# Side-chain edits in a minibinder against the bacterial S23 ribosomal protein

The target was the bacterial S23 ribosomal protein: MYGSFEDLEVWKQCRVLRQMIFILVKKFPTSEKFTLTDQILRSSRSPCANIAEGHGRFHYQQNSNFCRIARGSLTETLNHLSDALDCEYIANEEFLIHKDHILHCIKILNGYILYLKKKKDSDD

The starting minibinder had this sequence: SLLEILKEIYNRSKAAEDMNELFEKFKPELIKAAKEDIEKYKDKNKQLASFLQYILDVAEDPKIKFSPPYAEPMGKMLEAAIKELEAQ

Predicted complex (target, then binder):
């Protein structure tokens, strides 16, 4: 089996998102510590975790299933960002920059899912 | 000034210098200037103050390391802060 999940472009880009969200939440009010802050930290960390777990699976379909969970967490993170924007915890341009990166991660992830489907089909 | 520091970091990172080394190089001046401008703008331009706080948080947290390749979202944050400061 070639390479660590650390070599996957999709994992690297989700790692960038994870770091950017970690920084962003520092300015959320402490009243959100167990609500929005906790929720967005969880959703922004989930893509890397699921991509890594899927990469460790023997079957391409199992890998693809974890990648679909990762994709859902990316859209959940975008929803939490819109909540932060509505609450005025972040600036509009901060929202747009993070949204654009999430969409970029989804684009790469969609390509990776398609690759896994092709690999499964050719093994069958 | 903060604007000059941010432009230096932005331009040199676009020229392929390591963003981690650039933030470390300008860290004392960046932290001081960012704190001053956050205070200056916090009641006058909340959006700008928010950008500057993000940048300050990056500069102050030793756990933050940009991994290769270049962290494009951070470059966009620098560019946005620069444009907002130039509009003042």

All structures and binding effects were computed rather than measured, and may be mistaken.

## Step 1: S50Y

Ser50, in binder helix 3, hydrogen-bonded to target Lys27 and Glu94. The S50Y variant was predicted to be a far worse binder than the starting design, which remained the template, the best design so far and the basis for the next edit. No reliable complex emerged, so contacts could not explain why tyrosine fared badly on this template.

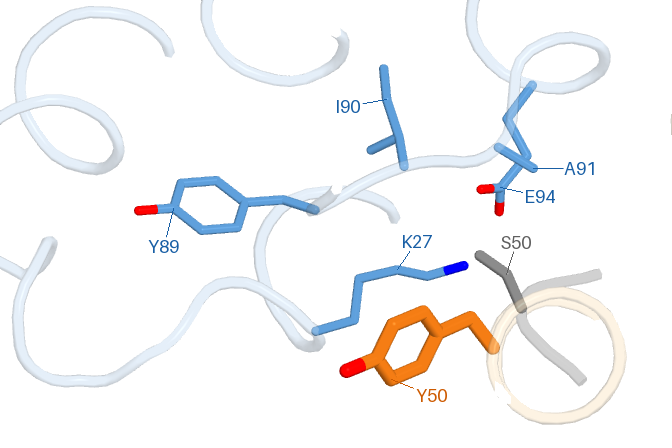
S50Y, with the old side chain in gray, the new one in orange, and target Lys27, Tyr89, Ile90, Ala91 and Glu94 in blue. In every panel, a dashed line is a polar contact in that particular model; the text counts only contacts that most of the models share.

## Step 2: K65R

Lys65, in the binder loop after helix 3, hydrogen-bonded through its backbone to target Gln19. The prediction was that K65R would make binding weaker, and lysine stayed. Arginine preserved that bond, but binder Tyr54 lost its hydrogen bond to the backbone of target Met20, and binder Pro73 left target Val16. The bulkier side chain may have shifted the binder.

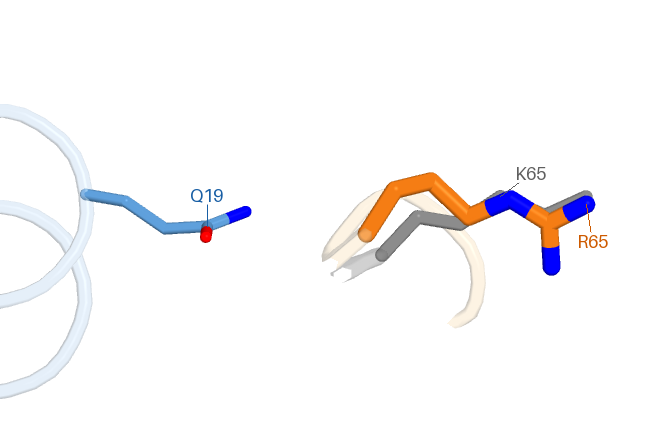
K65R beside target Gln19.

## Step 3: D61I

Asp61, in the same binder loop, lay against target Lys26 and formed a salt bridge with it. When introduced, D61I severely impaired predicted binding and was set aside. The variant could not be placed with confidence. Isoleucine cannot pair with a charge, and its branched side chain may also have suited the loop poorly.

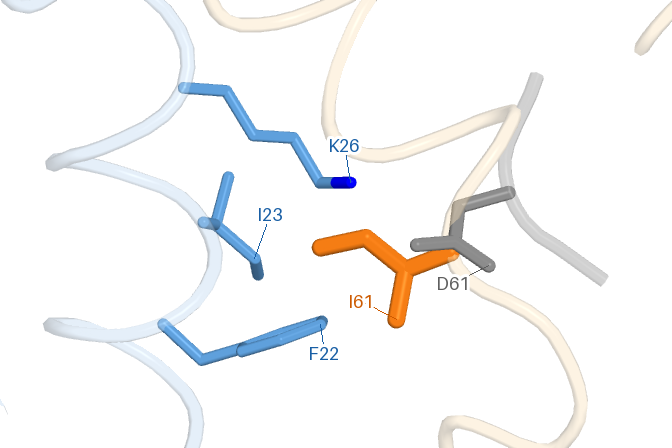
D61I overlaid on the template's pose, with target Phe22, Ile23 and Lys26.

## Step 4: Y54Q

Tyr54, in binder helix 3, rested against target Ile23, Leu24 and His98 and hydrogen-bonded to the backbone of target Met20. With Y54Q in the binder, affinity was expected to fall steeply, so tyrosine stayed. No convincing bound arrangement was found. Glutamine can form hydrogen bonds, but probably could not replace the broad packing surface of the ring.

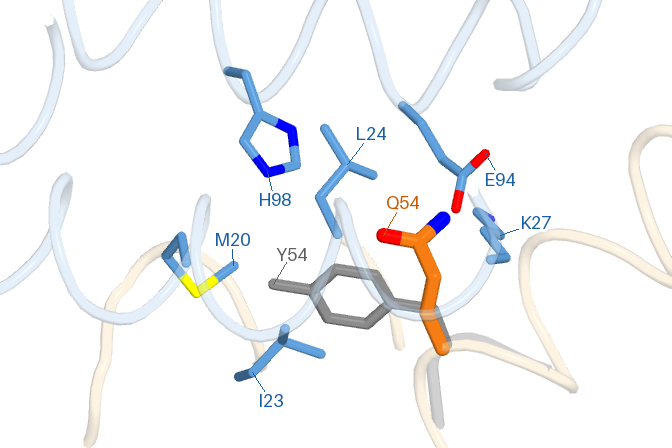
Y54Q overlaid on the template's pose, with target Met20, Ile23, Leu24, Lys27, Glu94 and His98.

## Step 5: Y54D

Y54D replaced the same binder tyrosine, amid target Met20, Ile23, Leu24 and His98, with aspartate. Its computed effect on binding was strongly unfavorable, and the template was unchanged. The complex was again uncertain. Besides removing the ring, the edit would have put a charge against a largely nonpolar patch, where shedding water is likely to be costly.

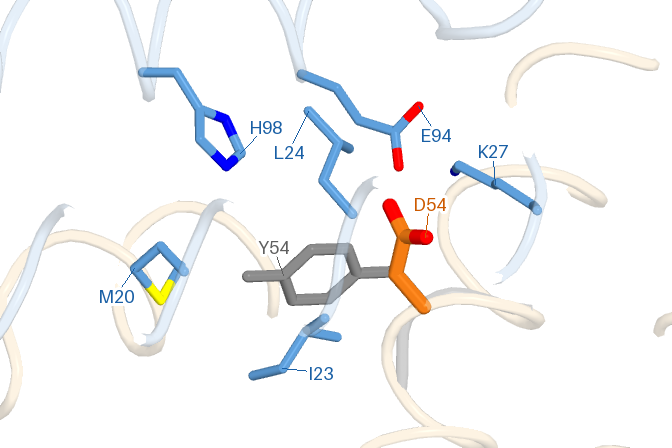
Y54D overlaid on the template's pose, with target Met20, Ile23, Leu24, Lys27, Glu94 and His98.

## Step 6: Q47L

Gln47, in binder helix 3, touched target Ala91. The Q47L variant was modelled as a far worse binder than the template and was dropped. It yielded no dependable complex. Leucine could in principle pack against alanine too, so the original contact did not explain the loss.

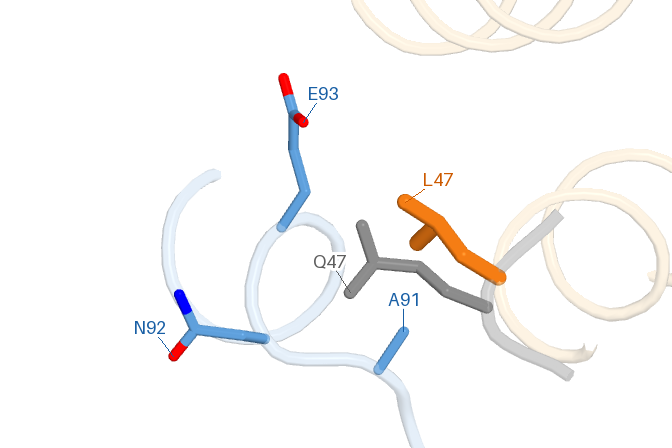
Q47L near target Ala91, Asn92 and Glu93.

## Step 7: V58P

Val58, in binder helix 3, made a nonpolar contact with target Ile23. According to the prediction, V58P would make binding much weaker, and it was not kept. Where the variant would sit was unclear. Proline lacks the amide hydrogen used in helical hydrogen bonding, so it may have distorted this part of the binder.

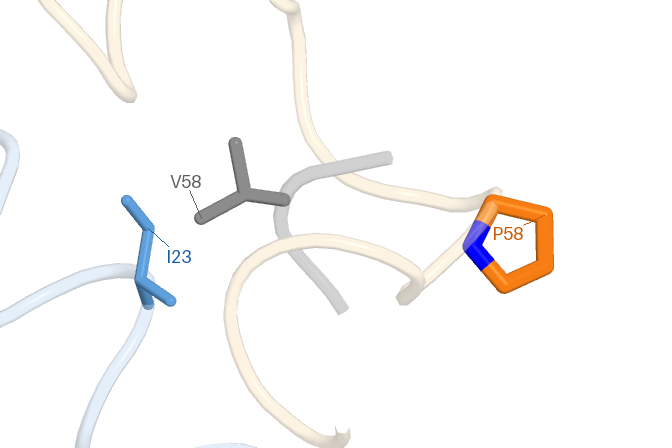
V58P overlaid on the template's pose, with target Ile23.

## Step 8: E84R

Glu84, in binder helix 4, had no consistent contact with the target. Once introduced, E84R improved predicted binding, and the variant became the template.

Arg84 lay against target Glu93 and formed a salt bridge, suggesting that the charge reversal supplied a useful attraction. Elsewhere, binder Phe51 reached target Ile97, while binder Tyr54 met target Glu94 and switched its hydrogen bond from target Met20 to His98. Target Lys26 lost its contact with binder Asp57 and its salt bridge with binder Asp61.

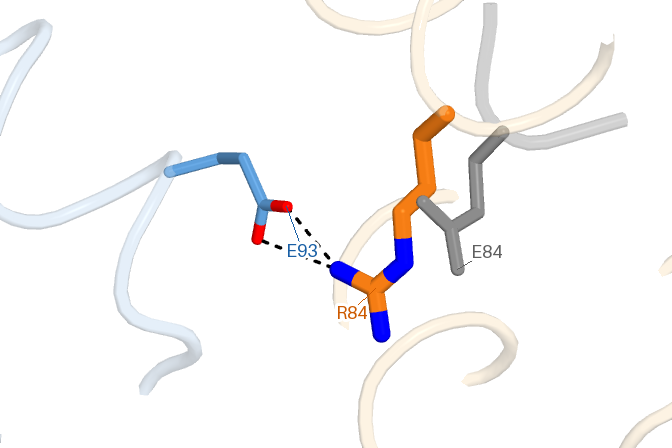
E84R beside target Glu93.

## Step 9: V58A

V58A removed two methyl groups from binder Val58, the helix 3 residue touching target Ile23. With alanine there, affinity was expected to rise substantially, and the edit joined E84R in the template.

Ala58 still touched target Ile23, and binder Asp57 and Asp61 now leaned on target Lys26. Binder Tyr54 recovered its bond to the backbone of target Met20, while the contacts that it and binder Phe51 had gained in step 8 disappeared. Alanine favors helices more than valine does, and its smaller size may have let the helix settle closer.

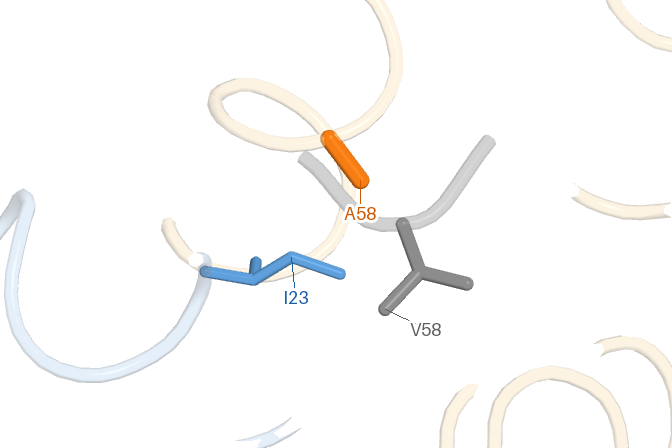
V58A beside target Ile23.

## Step 10: P69L

Pro69, early in binder helix 4, sat against target Val16. The computed effect of P69L on binding was highly unfavorable, so proline stayed. No trustworthy interface was available to inspect. Proline restricts the backbone and often suits the beginning of a helix, and leucine may have forfeited that organizing effect.

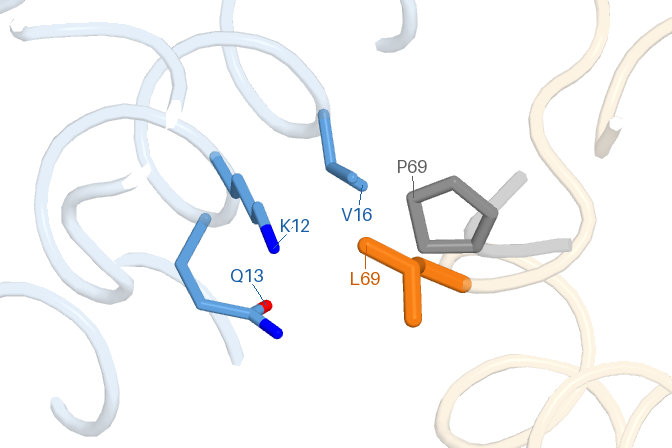
P69L near target Lys12, Gln13 and Val16.

## Step 11: P69I

P69I exchanged the same binder proline, next to target Val16, for isoleucine. This variant was predicted to be a much poorer binder than the template and was discarded. It too lacked a well-defined bound position, which suggested that hydrophobicity alone could not substitute for proline's shape.

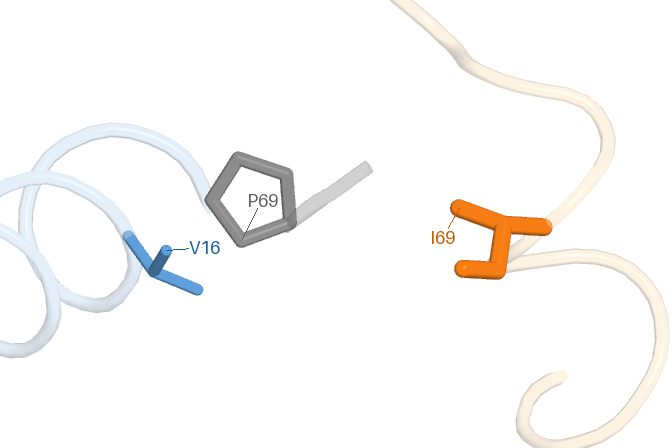
P69I overlaid on the template's pose, with target Val16.

## Step 12: F51I

Phe51, in binder helix 3, lay against target Glu93 and Glu94. The prediction was that F51I would make binding stronger, and it entered the template alongside E84R and V58A.

Ile51 contacted target Ala91 and Glu93, and binder Ala80 and Arg84 gained packing against that same glutamate. Replacing the large ring with a compact aliphatic group may have given helix 4 room to approach.

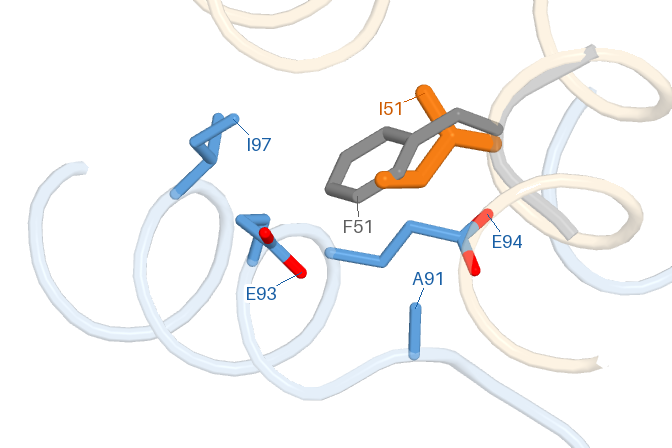
F51I among target Ala91, Glu93, Glu94 and Ile97.

## Step 13: M77N

Met77, in binder helix 4, rested on target Glu94 and Ile97. Introducing M77N greatly impaired modelled binding, and methionine was retained. The variant's placement was unreliable. Asparagine is shorter and more polar, and probably could not cover target Ile97 as flexible, nonpolar methionine had.

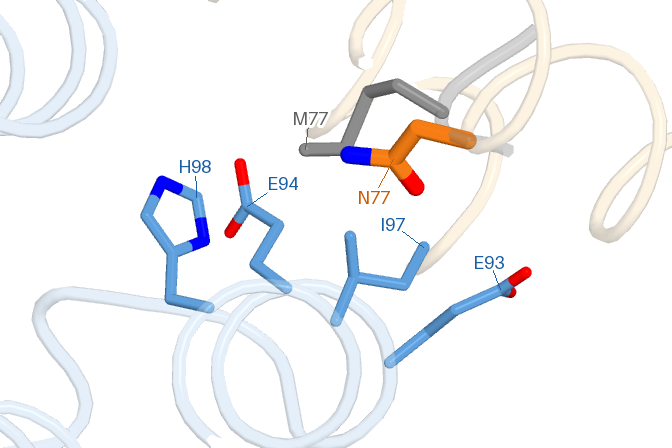
M77N among target Glu93, Glu94, Ile97 and His98.

## Step 14: D57Q

Asp57, in binder helix 3, touched target Lys26. With D57Q in the binder, affinity was expected to hold roughly steady, and the template stood. Gln57 reached both Lys26 and Lys27 of the target. Either the extra contact and the lost charge mattered little, or they offset each other.

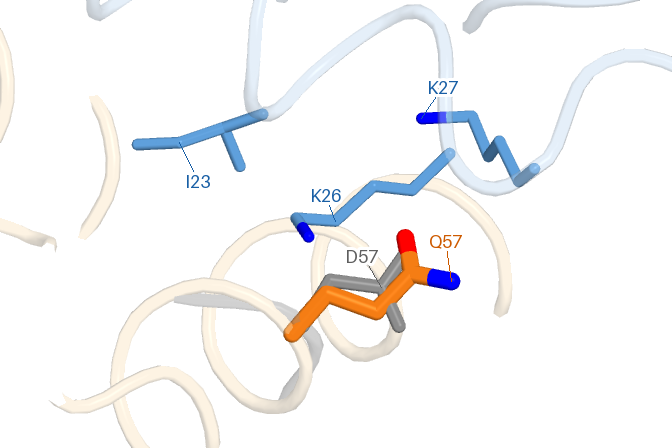
D57Q near target Ile23, Lys26 and Lys27.

## Step 15: S50N

In the current template, binder Ser50 hydrogen-bonded to target Glu94 and the backbone of target Ala91. The computed effect of S50N on binding was about neutral, so serine stayed. Asn50 instead lay against target Lys27, Ile90 and Ala91, and binder Lys46 gained a salt bridge to target Glu88. These contacts may have compensated for the lost hydrogen bonds.

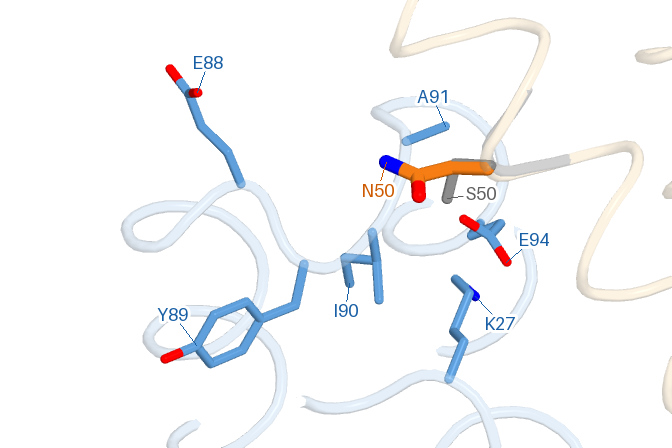
S50N with target Lys27, Glu88, Tyr89, Ile90, Ala91 and Glu94.

## Step 16: P69A

P69A put a small side chain in place of binder Pro69, which touched target Val16. The variant was predicted to be a far worse binder than the template and was rejected.

Ala69 only grazed target Gln13 and Val16. Binder Tyr70 gained contact with target Met20, but binder Gln53, Asp61 and Lys63 lost their packing against target Lys27, Lys26 and Phe22, respectively. Since small and large replacements both fared badly, loss of the proline ring was a likelier cause than crowding.

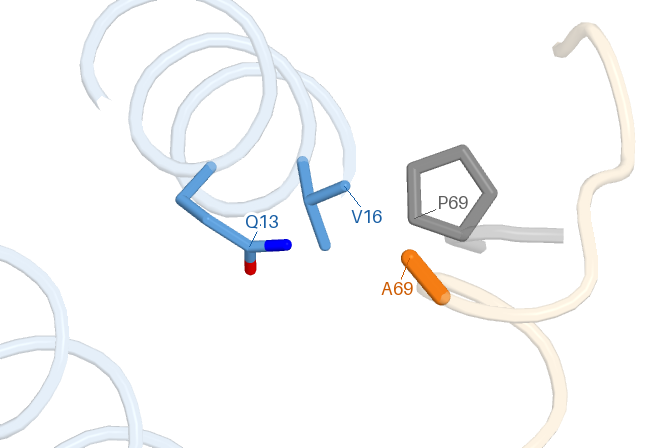
P69A near target Gln13 and Val16.

## Step 17: D57N

D57N swapped binder Asp57, beside target Lys26, for an uncharged residue of similar shape. By this prediction, binding would be little different, and the edit was not adopted. Asn57 kept the contact. Together with D57Q, this suggested that the position did not require a negative charge.

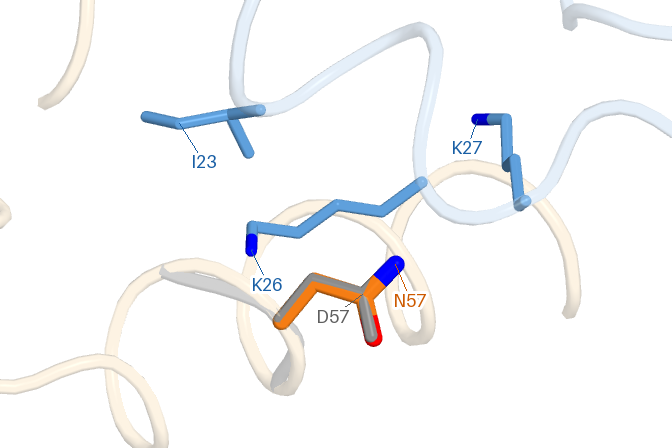
D57N near target Ile23, Lys26 and Lys27.

## Step 18: S50F

S50F replaced binder Ser50, the hydrogen-bond partner of target Ala91 and Glu94, with phenylalanine. When introduced, it had essentially no effect on predicted binding, and serine remained.

Phe50 spread across target Lys27, Glu88, Tyr89, Ile90 and Ala91, apparently trading hydrogen bonds for packing. Bulk alone was therefore unlikely to explain the S50Y result. Tyrosine's hydroxyl or the different template could have been responsible, and these steps did not separate the two.

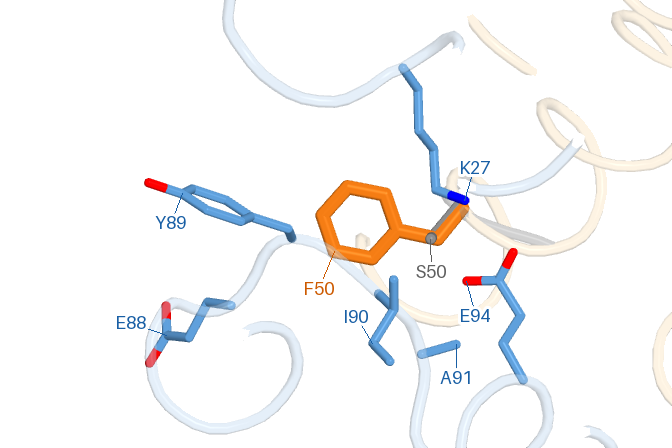
S50F with target Lys27, Glu88, Tyr89, Ile90, Ala91 and Glu94.

## Step 19: Y70E

Tyr70, in binder helix 4, hydrogen-bonded to target Arg15 and touched target Val16 and Gln19. With Y70E in place, affinity was expected to stay about level, so the template was kept. Glu70 formed a salt bridge with target Arg15 and still touched target Val16, while binder Lys65 no longer sat near the like charge of that arginine. Better electrostatics may have balanced the lost ring packing.

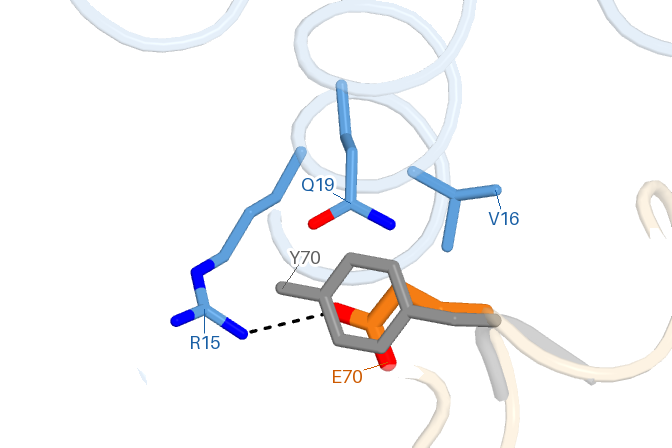
Y70E near target Arg15, Val16 and Gln19.

## The design with F51I, V58A and E84R

The best design overall carried these three edits and was predicted to bind far better than the starting design, with a confidently modelled interface.

Its sequence was: SLLEILKEIYNRSKAAEDMNELFEKFKPELIKAAKEDIEKYKDKNKQLASILQYILDAAEDPKIKFSPPYAEPMGKMLEAAIKRLEAQ

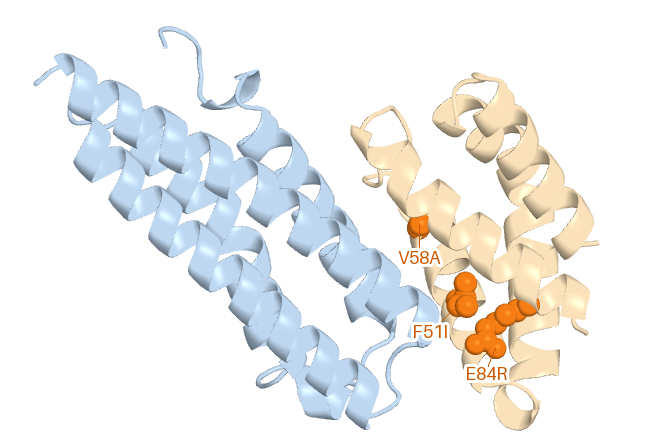
The final complex, with the target in pale blue, the binder in pale orange, and the side chains from F51I, V58A and E84R as orange spheres.

## What the predictions favored for this target

The predictions favored a binder that covered the target's nonpolar helical surface, with Tyr54 against target Ile23 and Leu24, Met77 against target Ile97, and Pro69 against target Val16. Compact nonpolar side chains did best at binder positions 58 (alanine) and 51 (isoleucine). Around these, the favored design paired its Arg84 with target Glu93 and its Asp61 with target Lys26, and kept its Gln47 beside target Ala91.

Other binder positions were more permissive. Position 57 accepted neutral amides, position 70 accepted glutamate, and position 50 accepted asparagine or phenylalanine in the final template, all without a clear predicted gain.

The predictions argued strongly against shorter polar residues at binder positions 54 and 77, replacement of Pro69, proline at 58, leucine at 47 and isoleucine at 61. In the starting design, tyrosine at 50 was also heavily disfavored, and arginine at 65 carried a smaller penalty.